Interviewer: The target is a bacterial YCII-related domain-containing protein, or possibly one domain of it.

Its sequence is: MKFLVSVIDSQTRSPHTPQEIKAIDDFNDKLSAHGQRIFAGGLDSPASAIVFDNRNGANKSSEGPFISSDEFFSGFWIIEAESMEIAKELAAEGSRSCNRKVELRPLLG

The starting design, an 85-residue minibinder, is: MRRKVRRLLERLERKIEDEEIRSLVRELRRGEFTADRVIATMERLERLKARTRDPRKREAIDRTINEVSYIAFFYFAFAKDFRDR

The predicted pose of the binder on its target:
Amino acid sequence: MKFLVSVIDSQTRSPHTPQEIKAIDDFNDKLSAHGQRIFAGGLDSPASAIVFDNRNGANKSSEGPFISSDEFFSGFWIIEAESMEIAKELAAEGSRSCNRKVELRPLLG
Amino acid sequence: MRRKVRRLLERLERKIEDEEIRSLVRELRRGEFTADRVIATMERLERLKARTRDPRKREAIDRTINEVSYIAFFYFAFAKDFRDR
């Protein structure tokens, strides 16, 4: 089963501590060692986003994120896990390791 | 992916006016990018701050620690390939 685990950051985010850097390095290595890390990516600032809206031939675009919020996605993992229960455990561990909110969402298919 | 981290550290170095601060970032850039080396660099910056009284230099040290932490998090969380050795 595949899942998207998105890291959520904020405009008032704290810097990462040495303990968090070690923990996230260990977490990522663990995912890789167990074949659970399919892909991962860091996302640039939401100020770098561009929204295109061509619904009904609108031909509109705008700079910035699609929703105005203090919170935004800053990066993600796509993971492989045998069950939703294992995926929840991994997402909770990821959240603790980076000291950030994460969203776990199953991929359809 | 070490090339991308190297470029980020080079950009950070160019923003740093103080040579003592810049030197610590340069040392990090010139070696293997590991969690242990990042942590050691952050500790050296904290020690430099502890013996610095100039408020502007202290603020520059804090900004540098923050930027190093964000570069390290990006790399270790997302950019580090399982093939990196």

What is the site like?

Designer: It spans a loop carrying R13, P15 and H16, a helix running from P18 through D29, and strands that include F39 to G42 and S74 to W77. Every structure and binding outcome here is inferred by computation, not measured.

Interviewer: Each round mutates the template, the best binder so far. What happens with V to W at position 38, S to N at 69 and F to I at 82?

Designer: That variant is predicted to bind far more weakly, so the template stays. Binder V38 grazes target I21, S69 hydrogen-bonds to the backbone of target H16, and F82 has no stable partner. Larger side chains may crowd the interface, but the variant cannot be placed reliably.

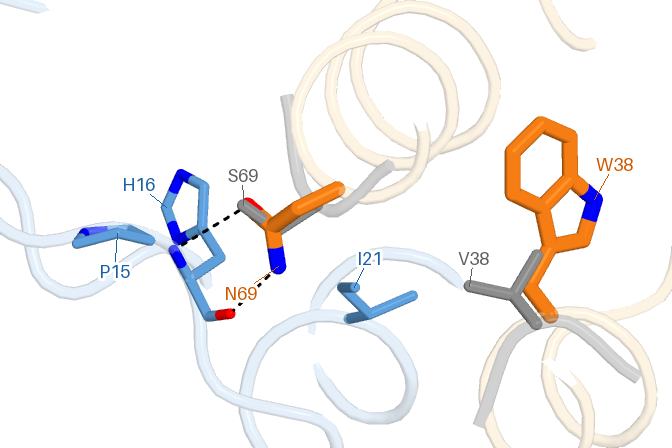
S to N at position 69 and V to W at 38, old side chains gray and new orange, with target P15, H16 and I21 in blue. Throughout, dashed lines are the polar contacts of just the one model drawn; the text follows the consensus of the predictions, so the two can differ.

Interviewer: And N to M at position 66 with F to H at 76?

Designer: The pair is computed to be strongly unfavorable. In the binder's fourth helix, N66 rests on target P15, and F76 on target I21 and D25. Polar histidine may cover I21 poorly, though no dependable complex emerges to show it.

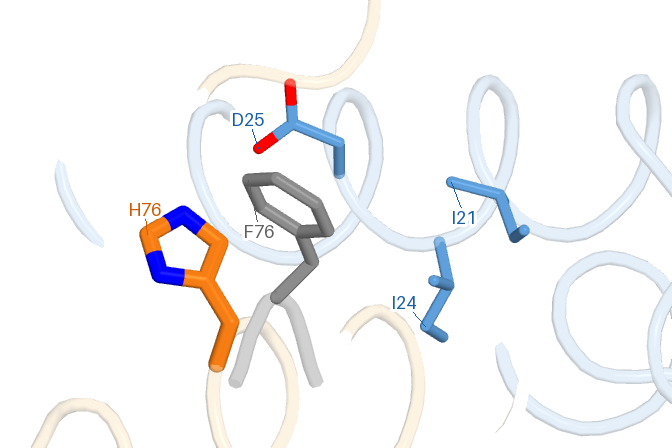
F to H at position 76, overlaid on the template's pose, with target I21, I24 and D25.

Interviewer: What about F to L at position 78 and K to R at 80?

Designer: It is predicted to bind much more weakly, with no clear binding mode. Binder F78 nestles against target V7, A40 to G42 and G75 to W77, while K80 forms salt bridges with target D25 and D29. Leucine may underfill that strand surface, but the mutations cannot be separated.

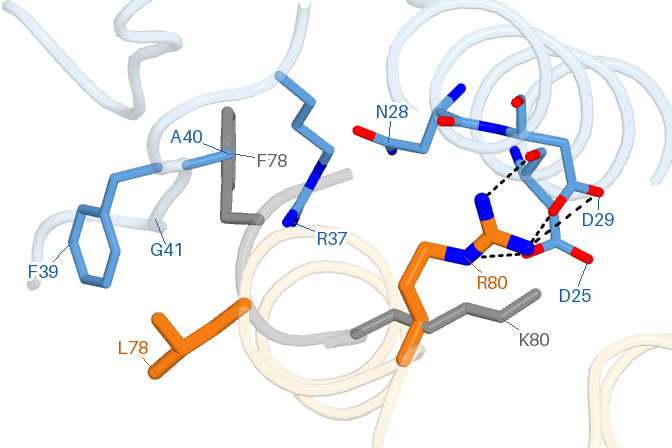
F to L at position 78 and K to R at 80, with target D25, D29 and F39 to G41.

Interviewer: Take F to M at position 74, F to Y at 76 and F to L at 82.

Designer: Together they are computed to be very unfavorable. Binder M74 still meets target G42, Y76 keeps the old ring's partners, and L82 stays free. However, binder Y70 leaves target P15 and A77 leaves target I24, suggesting that the fourth helix sits differently.

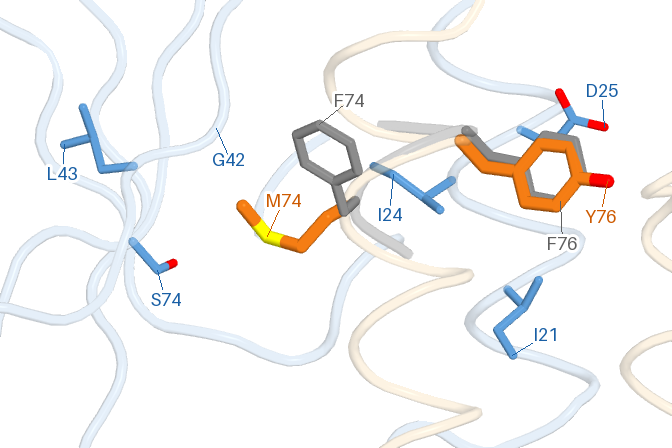
F to Y at position 76 and F to M at 74, with target I21, D25 and G42.

Interviewer: How about R to E at position 30, with F to L at both 74 and 82?

Designer: This one is predicted to bind far more weakly. Binder position 30 stays out of contact, L74 only skims target G42, where phenylalanine packs, and L82 just brushes target R37, F39 and A40. The same Y70 and A77 contacts disappear, so looser packing is plausible.

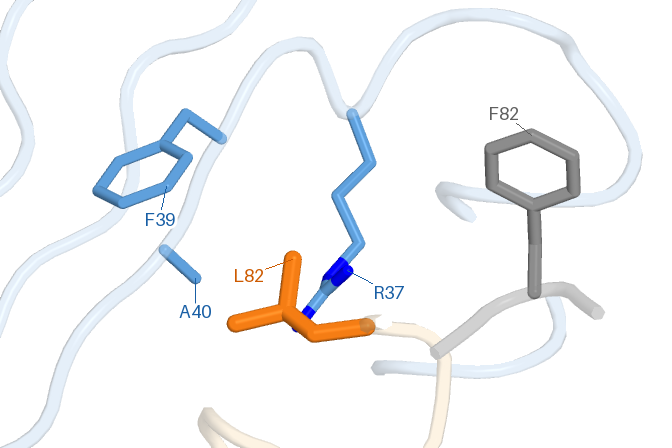
F to L at position 82, the template overlaid on the new pose, with target R37, F39 and A40.

Interviewer: What of I to T at position 39, Y to F at 70 and A to Q at 79?

Designer: The set is computed to be strongly unfavorable. Binder T39 keeps target P18, F70 adds target H16 to R13 and P15, and Q79, like alanine, makes only glancing contact. These contacts do not explain the drop.

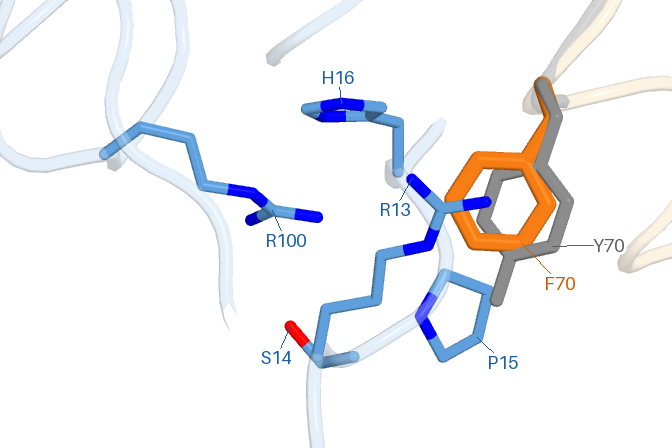
Y to F at position 70, with target R13, P15 and H16.

Interviewer: And E to L at position 10, T to L at 41 and F to G at 74?

Designer: The design is predicted to bind more weakly. Binder positions 10 and 41 have no lasting contacts either way. Glycine gives up target G42 and may destabilize the helix, while binder A72 loses target I21. New bonds to target N28 apparently do not compensate.

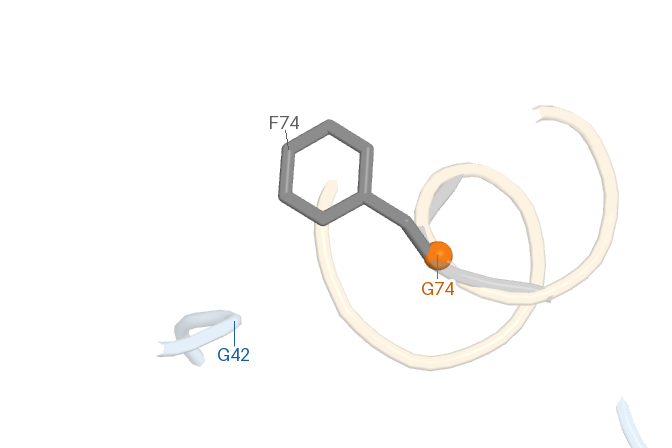
F to G at position 74, with target G42.

Interviewer: What follows from F to I at position 76 and F to W at 82?

Designer: They are computed to be highly unfavorable. Binder W82 gains target F39, but I76 and A72 both lose target I21, and the backbone bonds of binder A77 and F78 are rearranged or lost. Uncovering I21 may outweigh the gain.

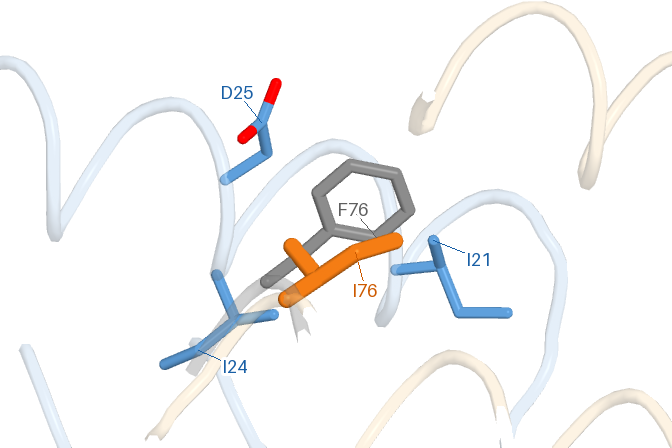
F to I at position 76, with target I21, I24 and D25.

Interviewer: Consider R to E at position 30, N to D at 66 and S to D at 69.

Designer: That combination is predicted to bind more weakly. Binder D69 keeps serine's bond to target H16 and adds a salt bridge to target R100, while E30 stays uninvolved. Yet D66 loosens from target P15, and binder M42 loses target P18 and I21. New charge pairs seem not to repay lost nonpolar packing.

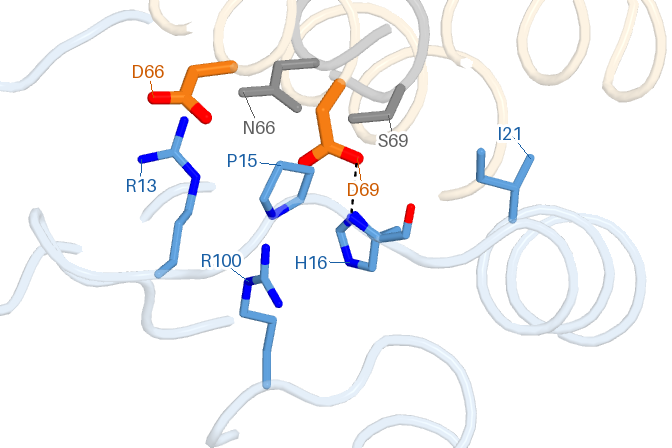
S to D at position 69 and N to D at 66, with target P15, H16 and R100.

Interviewer: What about A to S at position 35 and F to Y at 73?

Designer: This is computed to be roughly neutral, and the template is unchanged. Binder S35 adds a hydrogen bond to target D25, while Y73 keeps target H16 and C98 but loses I24. A gain and a loss may cancel.

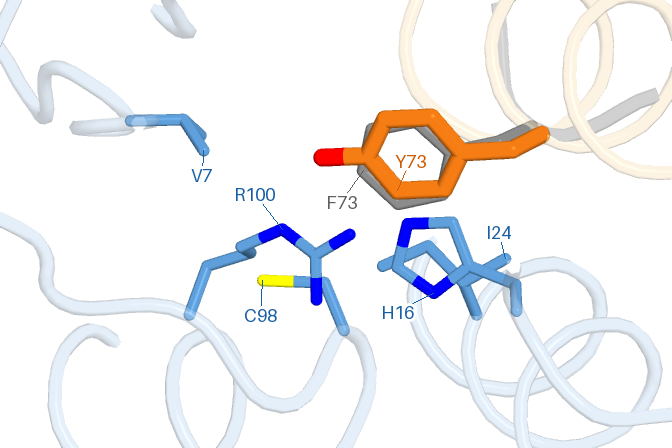
F to Y at position 73, with target H16, I24 and C98.

Interviewer: And F to L at position 76 with K to F at 80?

Designer: The variant is predicted to bind much more weakly, and its placement is uncertain. Phenylalanine cannot replace binder K80's salt bridges to target D25 and D29, and leucine removes the ring over target I21. Either could matter.

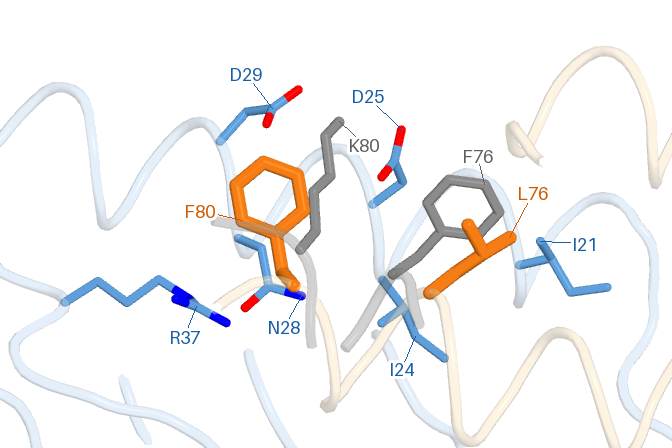
F to L at position 76 and K to F at 80, with target I21, D25 and D29.

Interviewer: How do N to H at position 66, Y to K at 70 and F to W at 73 fare?

Designer: Predicted binding is about the same, so none is kept. Binder H66 still meets target P15, while K70 gives up target R13 and P15. W73 retains phenylalanine's partners, adds target E20 and I21, and hydrogen-bonds to H16, perhaps offsetting that loss.

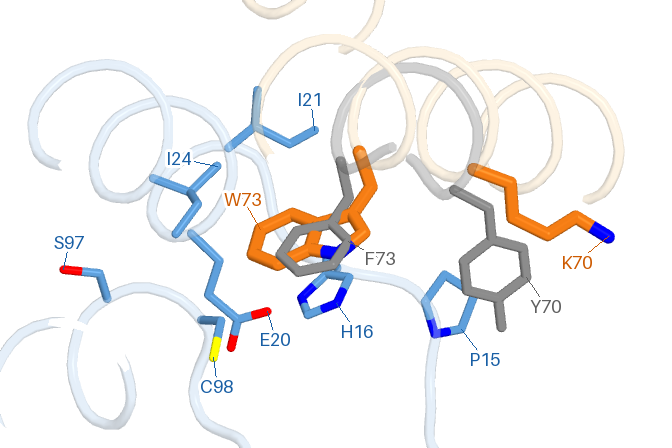
F to W at position 73 and Y to K at 70, with target P15, H16, E20, I21 and I24.

Interviewer: What of I to V at position 39, D to G at 81 and F to Q at 82?

Designer: This design is predicted to bind more tightly and becomes the template. Where binder F82 has no regular partner, Q82 lies against target F39 and hydrogen-bonds to R37 and the A40 backbone, as suits an amide beside a strand. Binder G81 brushes target R37, V39 adds target K22 to P18, and D36 gains a salt bridge with K22. No single mutation can take the credit.

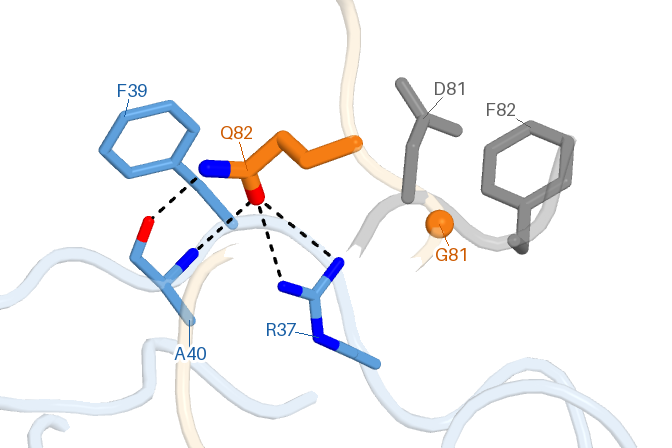
F to Q at position 82 and D to G at 81, the earlier template overlaid on the new pose, with target R37, F39 and A40.

Interviewer: From there, what about D to K at position 36, S to P at 69 and Q to M at 82?

Designer: They are computed to be very unfavorable. Binder K36 forfeits the salt bridge to target K22. P69 still touches target H16, and M82 target R37 and F39, but both lose their hydrogen bonds. Proline may also distort the helix.

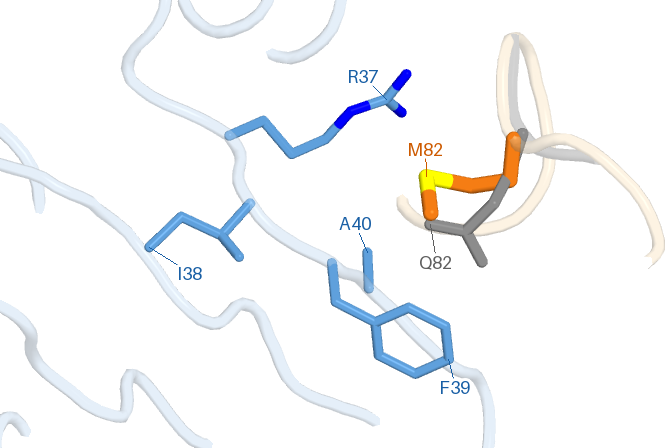
Q to M at position 82, with target R37, F39 and A40.

Interviewer: And L to E at position 8 with A to S at 35?

Designer: The pair is computed to be favorable, and both join the template. Binder A35 merely rests on target D25, whereas serine's small hydroxyl bonds to both D25 and K22. Binder F74 gains target S74, although S69 loses its bond to target H16. Serine is the likelier contributor, since position 8 stays out of contact, but an indirect effect of E8 remains possible.

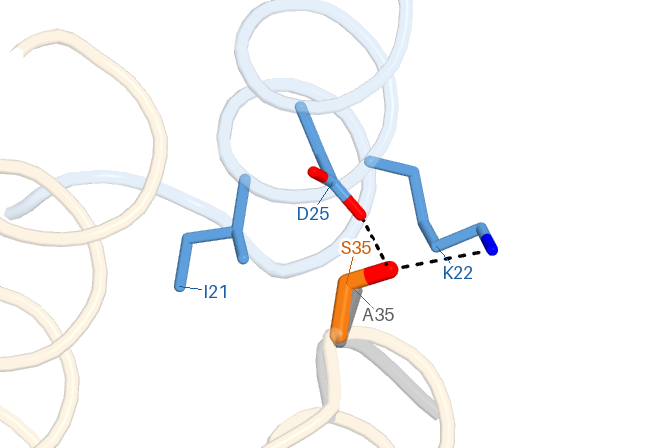
A to S at position 35, with target I21, K22 and D25.

Interviewer: Take A to Y at position 72, F to Y at 78 and R to Y at 85.

Designer: That is predicted to bind far more weakly than the new template. Binder Y72 keeps target I21 and adds a bond to D25, and position 85 stays free. Of F78's broad footprint, though, Y78 retains only target G41. Its hydroxyl may not fit, or Y72's bulk may displace the helix.

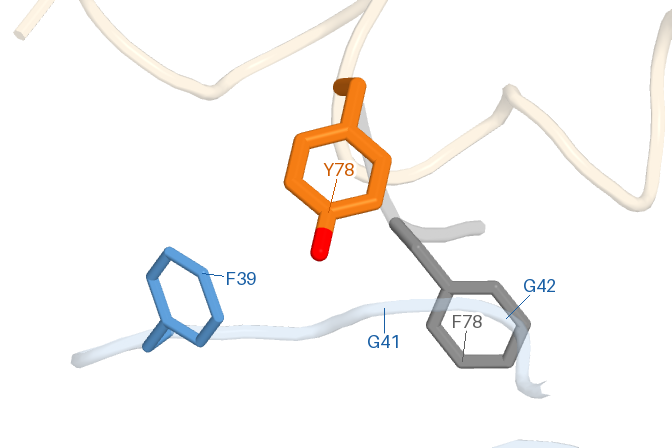
F to Y at position 78, the template overlaid on the new pose, with target F39, G41 and G42.

Interviewer: What happens with D to Y at position 36, V to M at 39 and Q to E at 82?

Designer: The round is computed to be unfavorable. Binder M39 keeps valine's partners, and E82 keeps the bond to target A40 while forming a salt bridge with R37. Y36 loses the charge pair with target K22, a plausible cost.

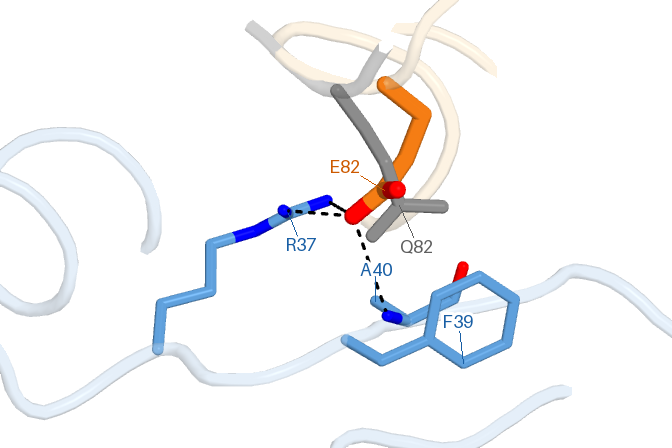
Q to E at position 82, with target R37, F39 and A40.

Interviewer: And S to Q at position 35, S to P at 69 and F to W at 73?

Designer: It is predicted to bind much more weakly, with no trustworthy arrangement. In the template, S35 bonds to target K22 and D25, S69 only grazes the target, and F73 meets target H16, I24 and C98. Since W73 appears in an earlier neutral round, proline in the helix or the longer Q35 is more suspect.

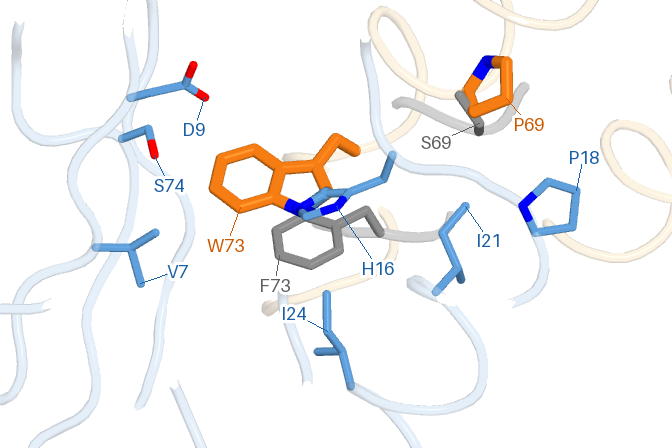
F to W at position 73 and S to P at 69, with target H16, I21 and I24.

Interviewer: Which design is best overall?

Designer: The one carrying L to E at position 8, A to S at 35, I to V at 39, D to G at 81 and F to Q at 82. It is predicted to bind far more tightly than the start, with a confidently modelled interface.

Its sequence is: MRRKVRRELERLERKIEDEEIRSLVRELRRGEFTSDRVVATMERLERLKARTRDPRKREAIDRTINEVSYIAFFYFAFAKGQRDR

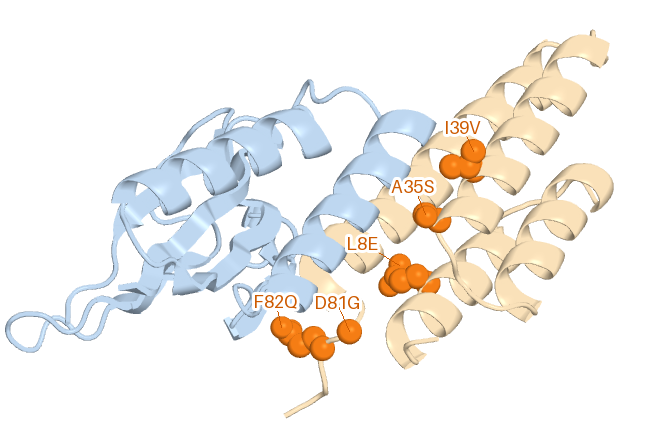
The final complex, target pale blue and binder pale orange, with side chains that differ from the start as orange spheres.

Interviewer: So what does this target want from a binder?

Designer: The mutations come in groups, so each preference is an inference. The predictions favor an aromatic core on the binder's fourth helix: F78 against the target's strands, F76 over target I21, F74 on target G42, and a ring at 73, where some variation seems tolerated. Nonpolar binder V39 and M42 cover target P18.

Around that core, they favor matched polar groups: a small hydroxyl at binder position 35 for target K22 and D25, an acid at 36 for K22, lysine at 80 for D25 and D29, and an amide at 82 for R37 and the A40 backbone. They disfavor replacing binder F74, F76 or F78, putting proline at 69, breaking those salt bridges, and adding polar contacts at the expense of packing on target P18 and I21.